# Antibody substitutions at the interface with Imm1

The target is immunity protein Imm1 from Comamonadaceae.

Target sequence: MITFDFNGESQLVTSTESMRRLLSRYDETPEFELWAIFSYGPSLCMLRNGGHALLMYLRQEGDSGFSSRSGADCETTVEYRLANGQRDEYPLAWCIDVKQCYEAFAFFFENAGAKLESISWKED

Starting Fv, with heavy (HC) and light (LC) chains each numbered sequentially: VH: EVQLVQSGAEVKKPGESLKISCKGSGYKFTLYSIGWVRQMPGKGLEWMGIIRPSSGETRYSPSFQGQVTISADKSITTAYLQWSSLKASDTAMYYCARIKIHLPPILDYWGQGTLVTVSS VL: DIVMTQTPLSSPVTLGQPASISCRSSQSLLYPARINYLSWLQQRPGQPPRLLIYKASIRASGVPDRFSGSGAGTDFTLKISRVEAEDVGVYYCMQTFQYPYTFGGGTKVEIK

The predicted pose of the binder on its target:
């Protein structure tokens, strides 16, 4: 089973239609932390601040994980608001298109928690 | 090779000012935070605060707010810890640590420490 | 502030025997995806601290497999399966769940 956790509030997601409806609703919030979590196995995280977004992927509980890369070679950072209310800075180089992030969530949901390989990832 | 090299030991008198340094190398300085940790003689570790060198933003533990100043100069990849008026109770070992901000934040590399002795 | 409580304060151990260190937080360190914001640090005599374990159970690079971490939420354990002479020192748990970050009081591991 898969759970979406939006800014710390969990919801079980059982169909593609409900998943896409939720993503559409989340998109109305300009700043958020979103997780898709399997009961066992992988998890996917999105941080969003306006037009900036990044992804982090865990293969299983305790994994060191992967983070997205845009290919930019830049030392600039973007601030994100985390689910616990804390604000932290992440490299702009991790930022990818917001629509790509939602595609990654749809792919993750529909493909048993698989990582969308069209996104450039770096193991952490 | 990632390294944090701190400035040398200091012997000071109460009321004097002091600025100690932590120079990072072997990584992109602005992509990581730097934290400062105090260890009083024979005691445990105490969190002092953090700086994000990219923005200069700082956050202090409540016990240290207003007691020290944390700063950074990204052009020379160096973070600083500074007192305007030292007290004998500031006698301690001070460590800097690099903070990898990535689920969760972790202190993955540590400086060698700077011993500060404040005595009359 | 999150209070981190370690037990025991001192753990004298015979070489080759196991050691077990407990850390309890005043509130849950559990984040989404079962991520625990708990690290273990080792401080050998006369040395700076070093990262030993993060995410409660992941060994940092270069840390021997005799070290293992477990636990979740508020209760965490560091185990050394067979204590060696080089393992003497003080071990700290640390939370990075929220500011200010806080440490446990430390546990001294020594050879008896």
């Amino acid at each position: 089973m898969i759970t979406f956790d939006f800014n710390g509030e969990s919801q079980l997601v059982t169909s593609t239609e409900s998943m896409r409806r939720l993503l559409s609703r989340y998109d109305e919030t300009p700043e958020f932390e979103l997780w898709a979590i399997f009961s066992y196995g992988p998890s996917l995280c999105m941080l969003r601040n306006g037009g900036h977004a990044l992804l982090m992927y865990l293969r299983q509980e305790g994994d060191s994980g992967f983070s997205s890369r845009s290919g930019a070679d830049c030392e600039t950072t973007v601030e994100y608001r985390l689910a616990n209310g804390q604000r932290d800075e992440y490299p702009l180089a991790w930022c990818i298109d917001v629509k790509q992030c939602y595609e990654a969530f749809a792919f993750f949901f529909e493909n048993a928690g698989a990582k969308l390989e069209s996104i450039s990832w770096k193991e952490d | 090779e990632v390294q944090l090299v701190q400035s040398g030991a200091e012997v000071k008198k109460p009321g004097e000012s002091l600025k100690i340094s932590c120079k990072g190398s072997g990584y992109k300085f602005t992509l990581y935070s730097i934290g400062w940790v105090r260890q009083m003689p024979g005691k445990g570790l105490e969190w002092m605060g953090i700086i994000r060198p990219s923005s200069g933003e700082t956050r202090y533990s409540p016990s240290f707010q207003g007691q020290v100043t944390i700063s950074a100069d990204k052009s020379i990849t160096t973070a600083y810890l500074q007192w305007s008026s030292l007290k004998a109770s500031d006698t301690a070992m001070y460590y800097c640590a690099r903070i990898k901000i990535h689920l969760p934040p972790i202190l993955d590399y540590w400086g060698q420490g700077t011993l500060v002795t404040v005595s009359s | 502030d999150i209070v981190m409580t370690q037990t025991p304060l001192s753990s004298p151990v015979t070489l080759g025997q196991p050691a077990s260190i407990s850390c309890r937080s005043s509130q849950s360190l559990l984040y989404p995806a079962r991520i625990n914001y708990l690290s273990w640090l080792q401080q050998r005599p006369g040395q700076p601290p070093r990262l030993l374990i993060y995410k409660a159970s992941i060994r940092a690079s270069g840390v021997p497999d005799r070290f293992s971490g477990s636990g979740a939420g508020t209760d965490f354990t560091l185990k050394i399966s067979r204590v060696e002479a080089e393992d003497v020192g003080v071990y700290y748990c640390m939370q990075t769940f929220q500011y200010p970050y806080t440490f446990g009081g430390g546990t001294k591991v020594e050879i008896k």

Every structure and every effect on binding described here is computed, and none is measured in an experiment.

## CDR-H3 and the strand around target Y90

The first variant carries HC I101->Y and is predicted to stabilize the complex. In CDR-H3, the isoleucine rests against target Y90, whereas the tyrosine reaches target D88 as well. A broad ring plausibly covers this strand better than a short, branched side chain. Elsewhere, LC R34 gains a salt bridge to target E61, while hydrogen bonds from HC S55 to target E89 and from the LC Y99 backbone to target Q86 disappear. This variant becomes the running best.

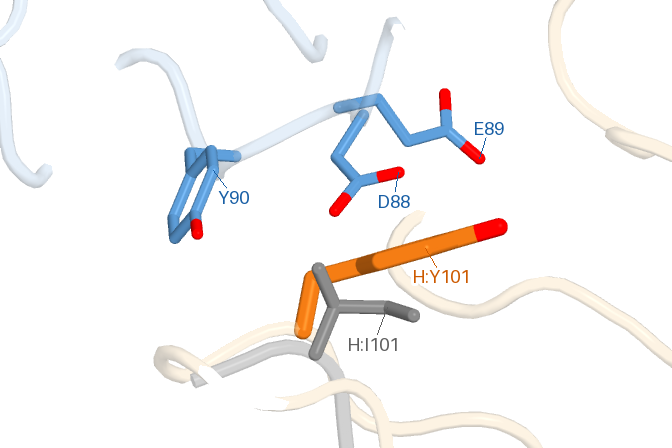
HC I101->Y beside target D88, E89 and Y90, with the old side chain in gray, the new one in orange and target residues in blue. In every panel, a dashed line is a polar contact in that particular model; some don't hold up in repeat predictions, and the text doesn't count them.

## CDR-L1 and the surface around target W35 and E61

With LC Y31->H, in CDR-L1, the modelled interface deteriorates, so the tyrosine stays. Both residues hydrogen-bond to target E33, but the tyrosine also lies against target E33 and N84. The histidine gives up that packing to lean on target W35 and hydrogen-bond to it. Meanwhile LC P32 loses contact with target W35, and HC H102 with target W94. In this setting, the extra hydrogen bond seems not to repay the lost packing.

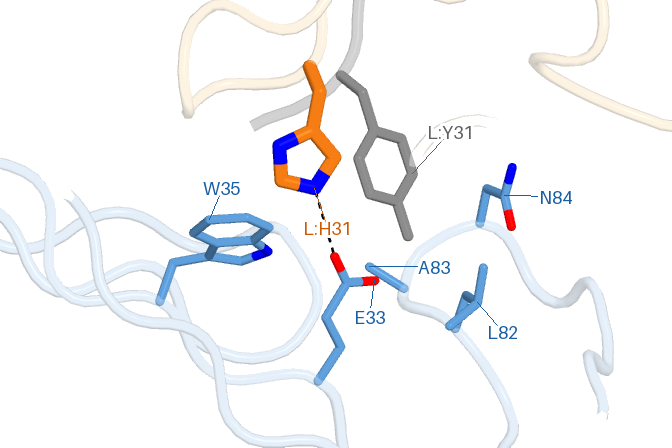
LC Y31->H with target E33, W35, L82, A83 and N84.

The next variant pairs LC R34->N with LC F97->Y and is superior by the score, making it the running best. The asparagine stays against target E61 but lacks the arginine's salt bridge to it, along with a hydrogen bond to the target S39 backbone. In CDR-L3, the tyrosine keeps the backbone hydrogen bond to target N84 and adds packing there, and LC Y31 picks up contact with target A83. Neither substitution can be credited alone, but the salt bridge appears dispensable, perhaps because ion pairs pay heavily for shedding water.

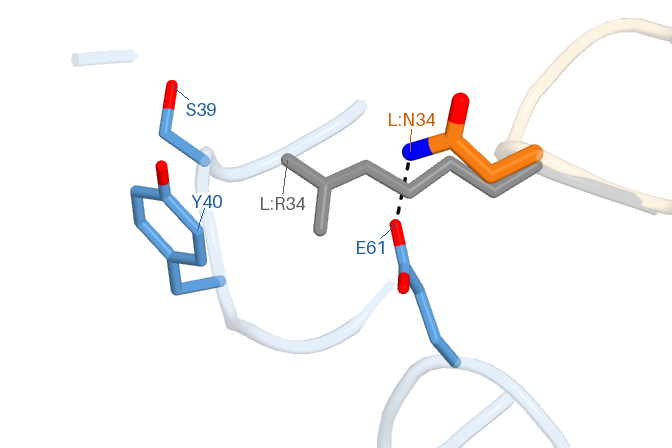
LC R34->N near target S39, Y40 and E61.

Combining HC Y101->S, LC Y31->H and LC N34->G is predicted to be strongly deleterious, and none is carried forward. The serine loses the tyrosine's packing against target D88, and the glycine only grazes target E61. The histidine again settles on target W35, giving up target A83 and N84, while LC P32 loses target W35. New hydrogen bonds from HC S55 to target E89 and from LC K55 to the target S64 backbone do not compensate. Thinner packing at several sites is the likely cause, though the shares cannot be separated.

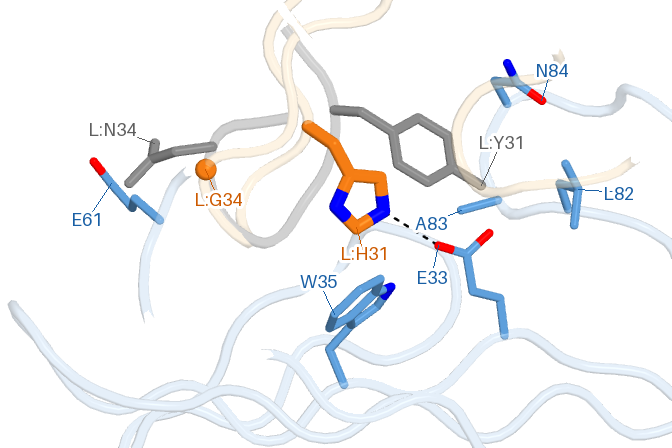
LC Y31->H and LC N34->G with target E33, W35, E61, A83 and N84.

LC A33->Y is predicted to destabilize the complex severely, and the alanine is retained. Its methyl group sits against target W35. The tyrosine variant cannot be placed on the target with confidence, so there are no new contacts to interpret. A reasonable inference is that this part of CDR-L1 fits too closely to admit a large ring.

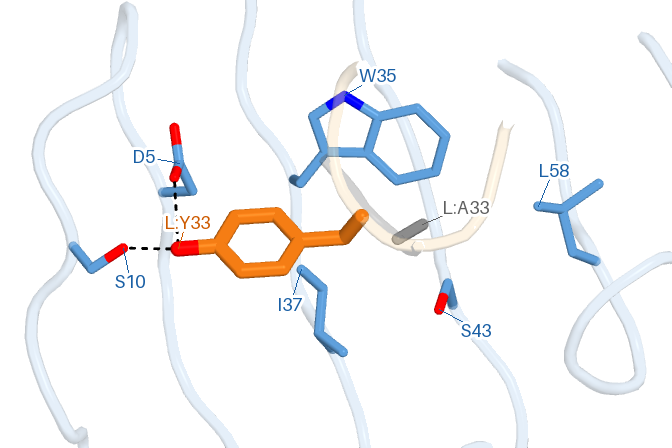
LC A33->Y among target D5, W35, I37, S43 and L58.

A variant with LC N34->H is inferior by the score, leaving the running best as it is. Histidine lies against target E61 just as asparagine does, so the contacts do not explain the difference.

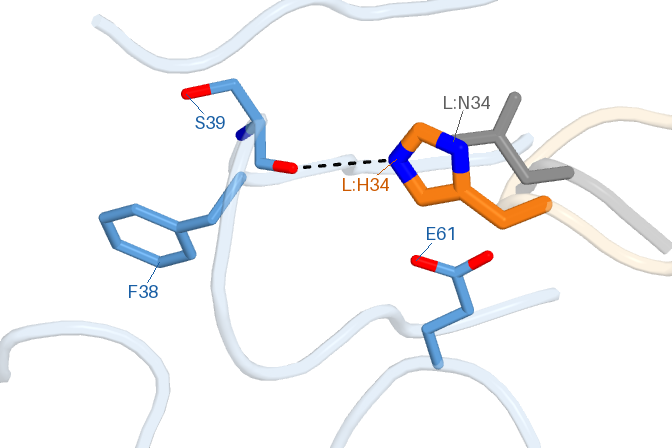
LC N34->H beside target F38, S39 and E61.

When HC S55->P is joined by LC A33->G, the modelled interface deteriorates sharply, and both are dropped. No reliable binding arrangement emerges. In the running best, HC S55 has no consistent target contact, but proline could distort CDR-H2. Glycine removes the methyl group that meets target W35 and may loosen CDR-L1. Either could be responsible, although the result fits the idea that alanine is about the size LC position 33 needs.

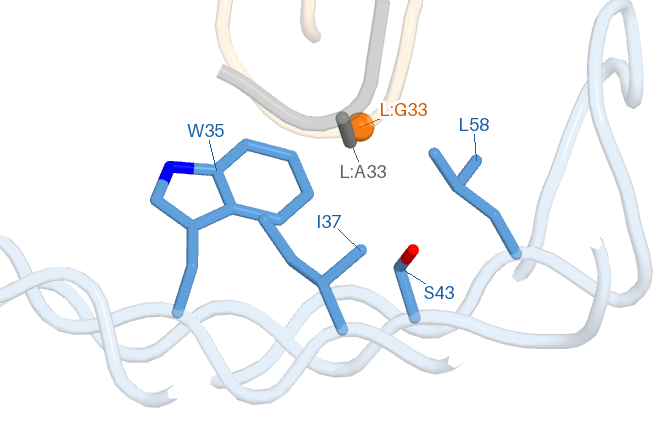
LC A33->G with target W35, I37, S43 and L58.

## CDR-H3 and CDR-L1 along target L82 to W94

Together, HC P104->G, LC Y31->H and LC Y37->F are predicted to stabilize the complex greatly, and all enter the running best. HC P104 has no lasting contact with the target, whereas the glycine makes a backbone hydrogen bond to target D88. Replacing proline frees an amide NH and allows new backbone angles, which may let CDR-H3 settle against the strand. Further backbone hydrogen bonds appear from HC L103 to target Y90 and from LC T96 to target Q86, although LC K55 loses its bond to the target D63 backbone.

In CDR-L1, LC F37 meets target L82, a suitably nonpolar partner, where the tyrosine only brushed target N84. LC H31 keeps the hydrogen bond to target E33 and this time nestles against target E33, L82 and A83, while LC P32 stays on target W35. The histidine's fit thus seems to depend on its neighbours. Whether it helps here or is merely tolerated remains unresolved.

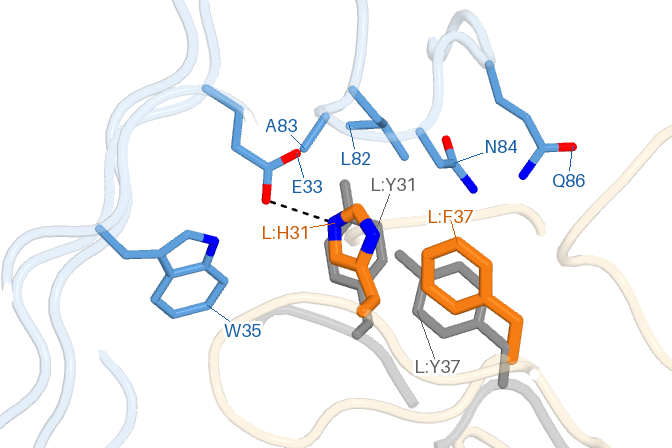
LC Y31->H and LC Y37->F with target E33, W35, L82, A83 and N84.

The variant bearing HC T30->A, HC Y101->Q and HC H102->G is far inferior by the score and is set aside. Its placement is too uncertain to read, but the roles of the replaced residues are clear. HC T30 hydrogen-bonds to the target E75 backbone, and HC Y101 covers target D88, E89 and Y90. HC H102 fits against target M56, W94 and D124, hydrogen-bonding to the last. Losing adjacent rings probably strips CDR-H3 of much of its contact surface, though no single substitution is isolated.

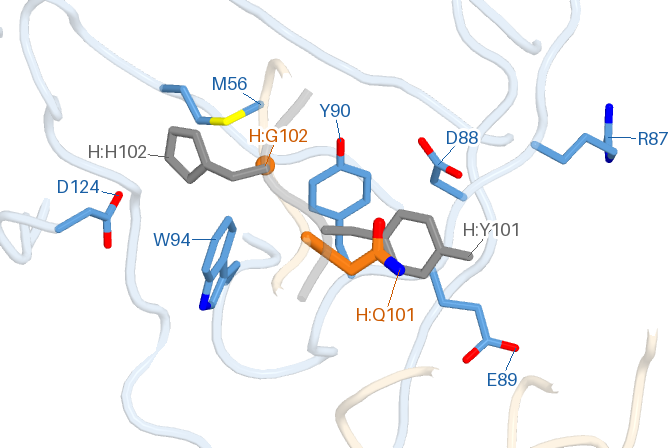
HC Y101->Q and HC H102->G with target M56, D88, Y90, W94 and D124.

## CDR-L3 and the heavy-chain loops

Reverting a CDR-L3 residue with LC Y97->F is predicted to be neutral, and the running best keeps tyrosine. Either residue lies against target N84 and makes backbone hydrogen bonds to target N84 and Q86, so the hydroxyl appears unnecessary. HC L103 gains a backbone hydrogen bond to target D88 without evident benefit. The result hints that LC R34->N mattered more in the earlier pair, but the background has since changed.

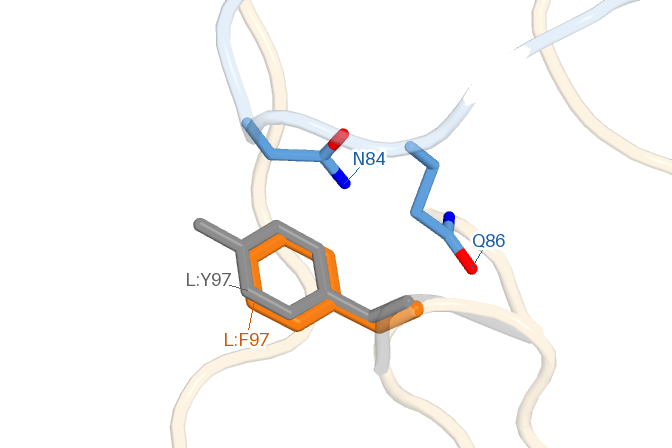
LC Y97->F beside target N84 and Q86.

HC R52->S, LC Y97->M and LC Y101->K together leave the modelled interface about as good as before, and are not adopted. In CDR-H2, the arginine forms salt bridges with target E79 and E89 and a hydrogen bond to the target R87 backbone. Serine offers only a hydrogen bond to target E89. The methionine preserves the backbone bonds to target N84 and Q86, and the lysine hydrogen-bonds to target Q86, which LC Y101 hardly reaches. LC H31 and LC F37 both lose target L82. Gains may offset losses, or these salt bridges may be worth less than they look.

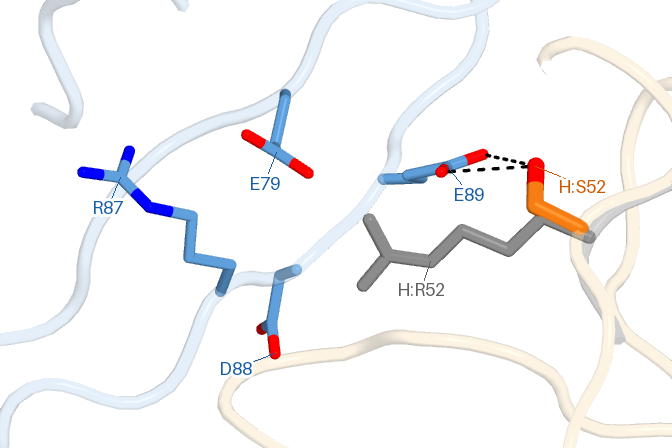
HC R52->S with target E79, R87, D88 and E89.

A variant with HC Y101->S, HC H102->F and LC H31->N is predicted to destabilize the complex markedly, so the running best stands. The serine still touches target D88 and Y90 and hydrogen-bonds to the target E89 backbone. The phenylalanine extends the histidine's packing to target G65 and F66 but cannot hydrogen-bond to target D124, which gains a salt bridge from HC K100.

The clearest losses are in CDR-L1. The asparagine scarcely reaches target E33 and gives up target L82 and A83, and LC P32 again comes off target W35. These losses may explain the result, but the heavy-chain substitutions could contribute despite their added contacts.

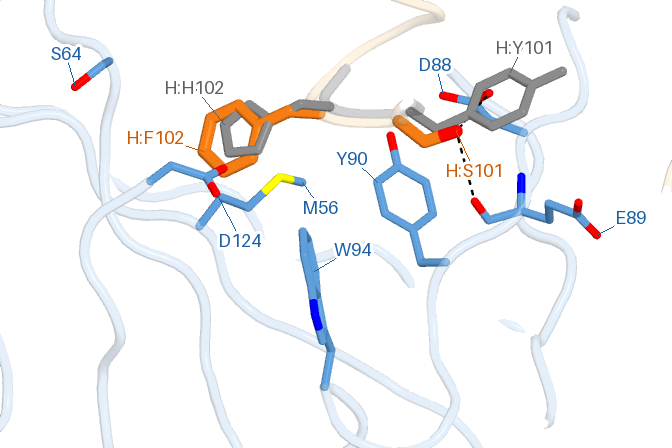
HC H102->F and HC Y101->S with target M56, D88, E89, Y90, W94 and D124.

Pairing HC K28->F with LC Y97->F is roughly equivalent by the score, and neither is kept. In CDR-H1, the lysine's salt bridge to target D73 gives way to ring packing against target E75, while LC position 97 holds the same contacts. Since LC Y97->F is neutral alone, the heavy-chain exchange looks like an even trade.

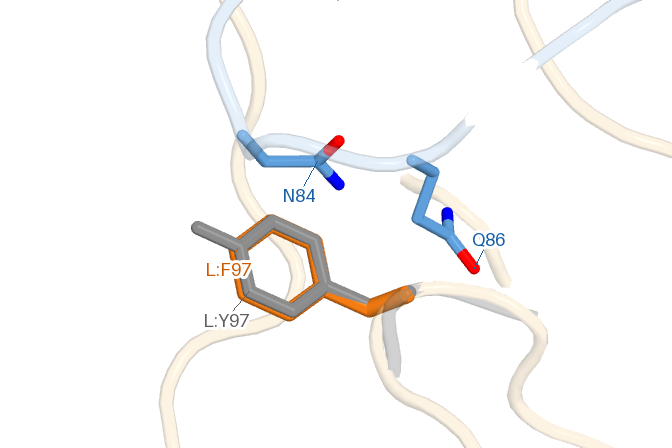
LC Y97->F with target N84 and Q86.

LC Y99->A is predicted to be neutral and leaves the running best unchanged. Tyrosine and alanine both only skim target Q86, which suggests that this CDR-L3 ring contributes little. Elsewhere, LC Y101 gains a hydrogen bond to target Q86 and LC F37 loses contact with target L82.

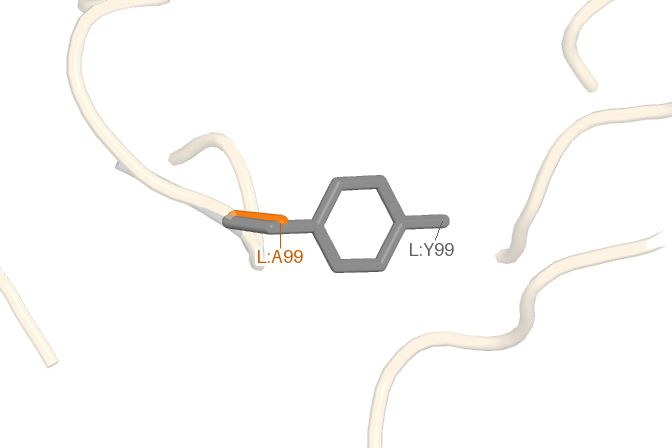
LC Y99->A, with no target residue close enough to be drawn.

## The interface as a whole

The best design overall carries HC I101->Y and HC P104->G, with LC Y31->H, LC R34->N, LC Y37->F and LC F97->Y. It is far superior to the start by the score, and its interface is modelled with confidence.

Final Fv: VH: EVQLVQSGAEVKKPGESLKISCKGSGYKFTLYSIGWVRQMPGKGLEWMGIIRPSSGETRYSPSFQGQVTISADKSITTAYLQWSSLKASDTAMYYCARIKYHLGPILDYWGQGTLVTVSS VL: DIVMTQTPLSSPVTLGQPASISCRSSQSLLHPANINFLSWLQQRPGQPPRLLIYKASIRASGVPDRFSGSGAGTDFTLKISRVEAEDVGVYYCMQTYQYPYTFGGGTKVEIK

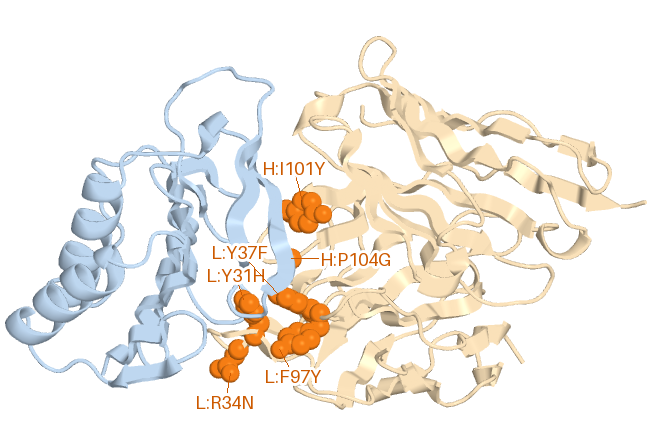
The whole final complex, with the target in pale blue, the binder in pale orange and side chains that differ from the start as orange spheres.

The predictions favor an interface carried by CDR-H3 and CDR-L1. In CDR-H3, they favor tyrosine at HC 101 over target D88 to Y90, and a hydrogen-bonding ring at HC 102 beside target W94 and D124. HC L103 supplies nonpolar contact with target W35 and M56, while glycine at HC 104, tested only in combination, offers its backbone to target D88.

In CDR-L1, they favor LC P32 and a small LC A33 against target W35, and a ring at LC 31 that hydrogen-bonds to target E33 while reaching target A83. Asparagine is preferred to histidine at LC 34, and the best combination puts phenylalanine at LC 37 against target L82. CDR-L3 holds target N84 and Q86 largely through its backbone, and LC 97 and LC 99 tolerate the side chains tried, as does HC 28.

The predictions argue against bulk at LC 33, combinations that strip rings from CDR-H3, and changes that pull LC P32 off target W35. Although this face of Imm1 is acidic, close packing and backbone hydrogen bonds appear to be favored over preserving every salt bridge.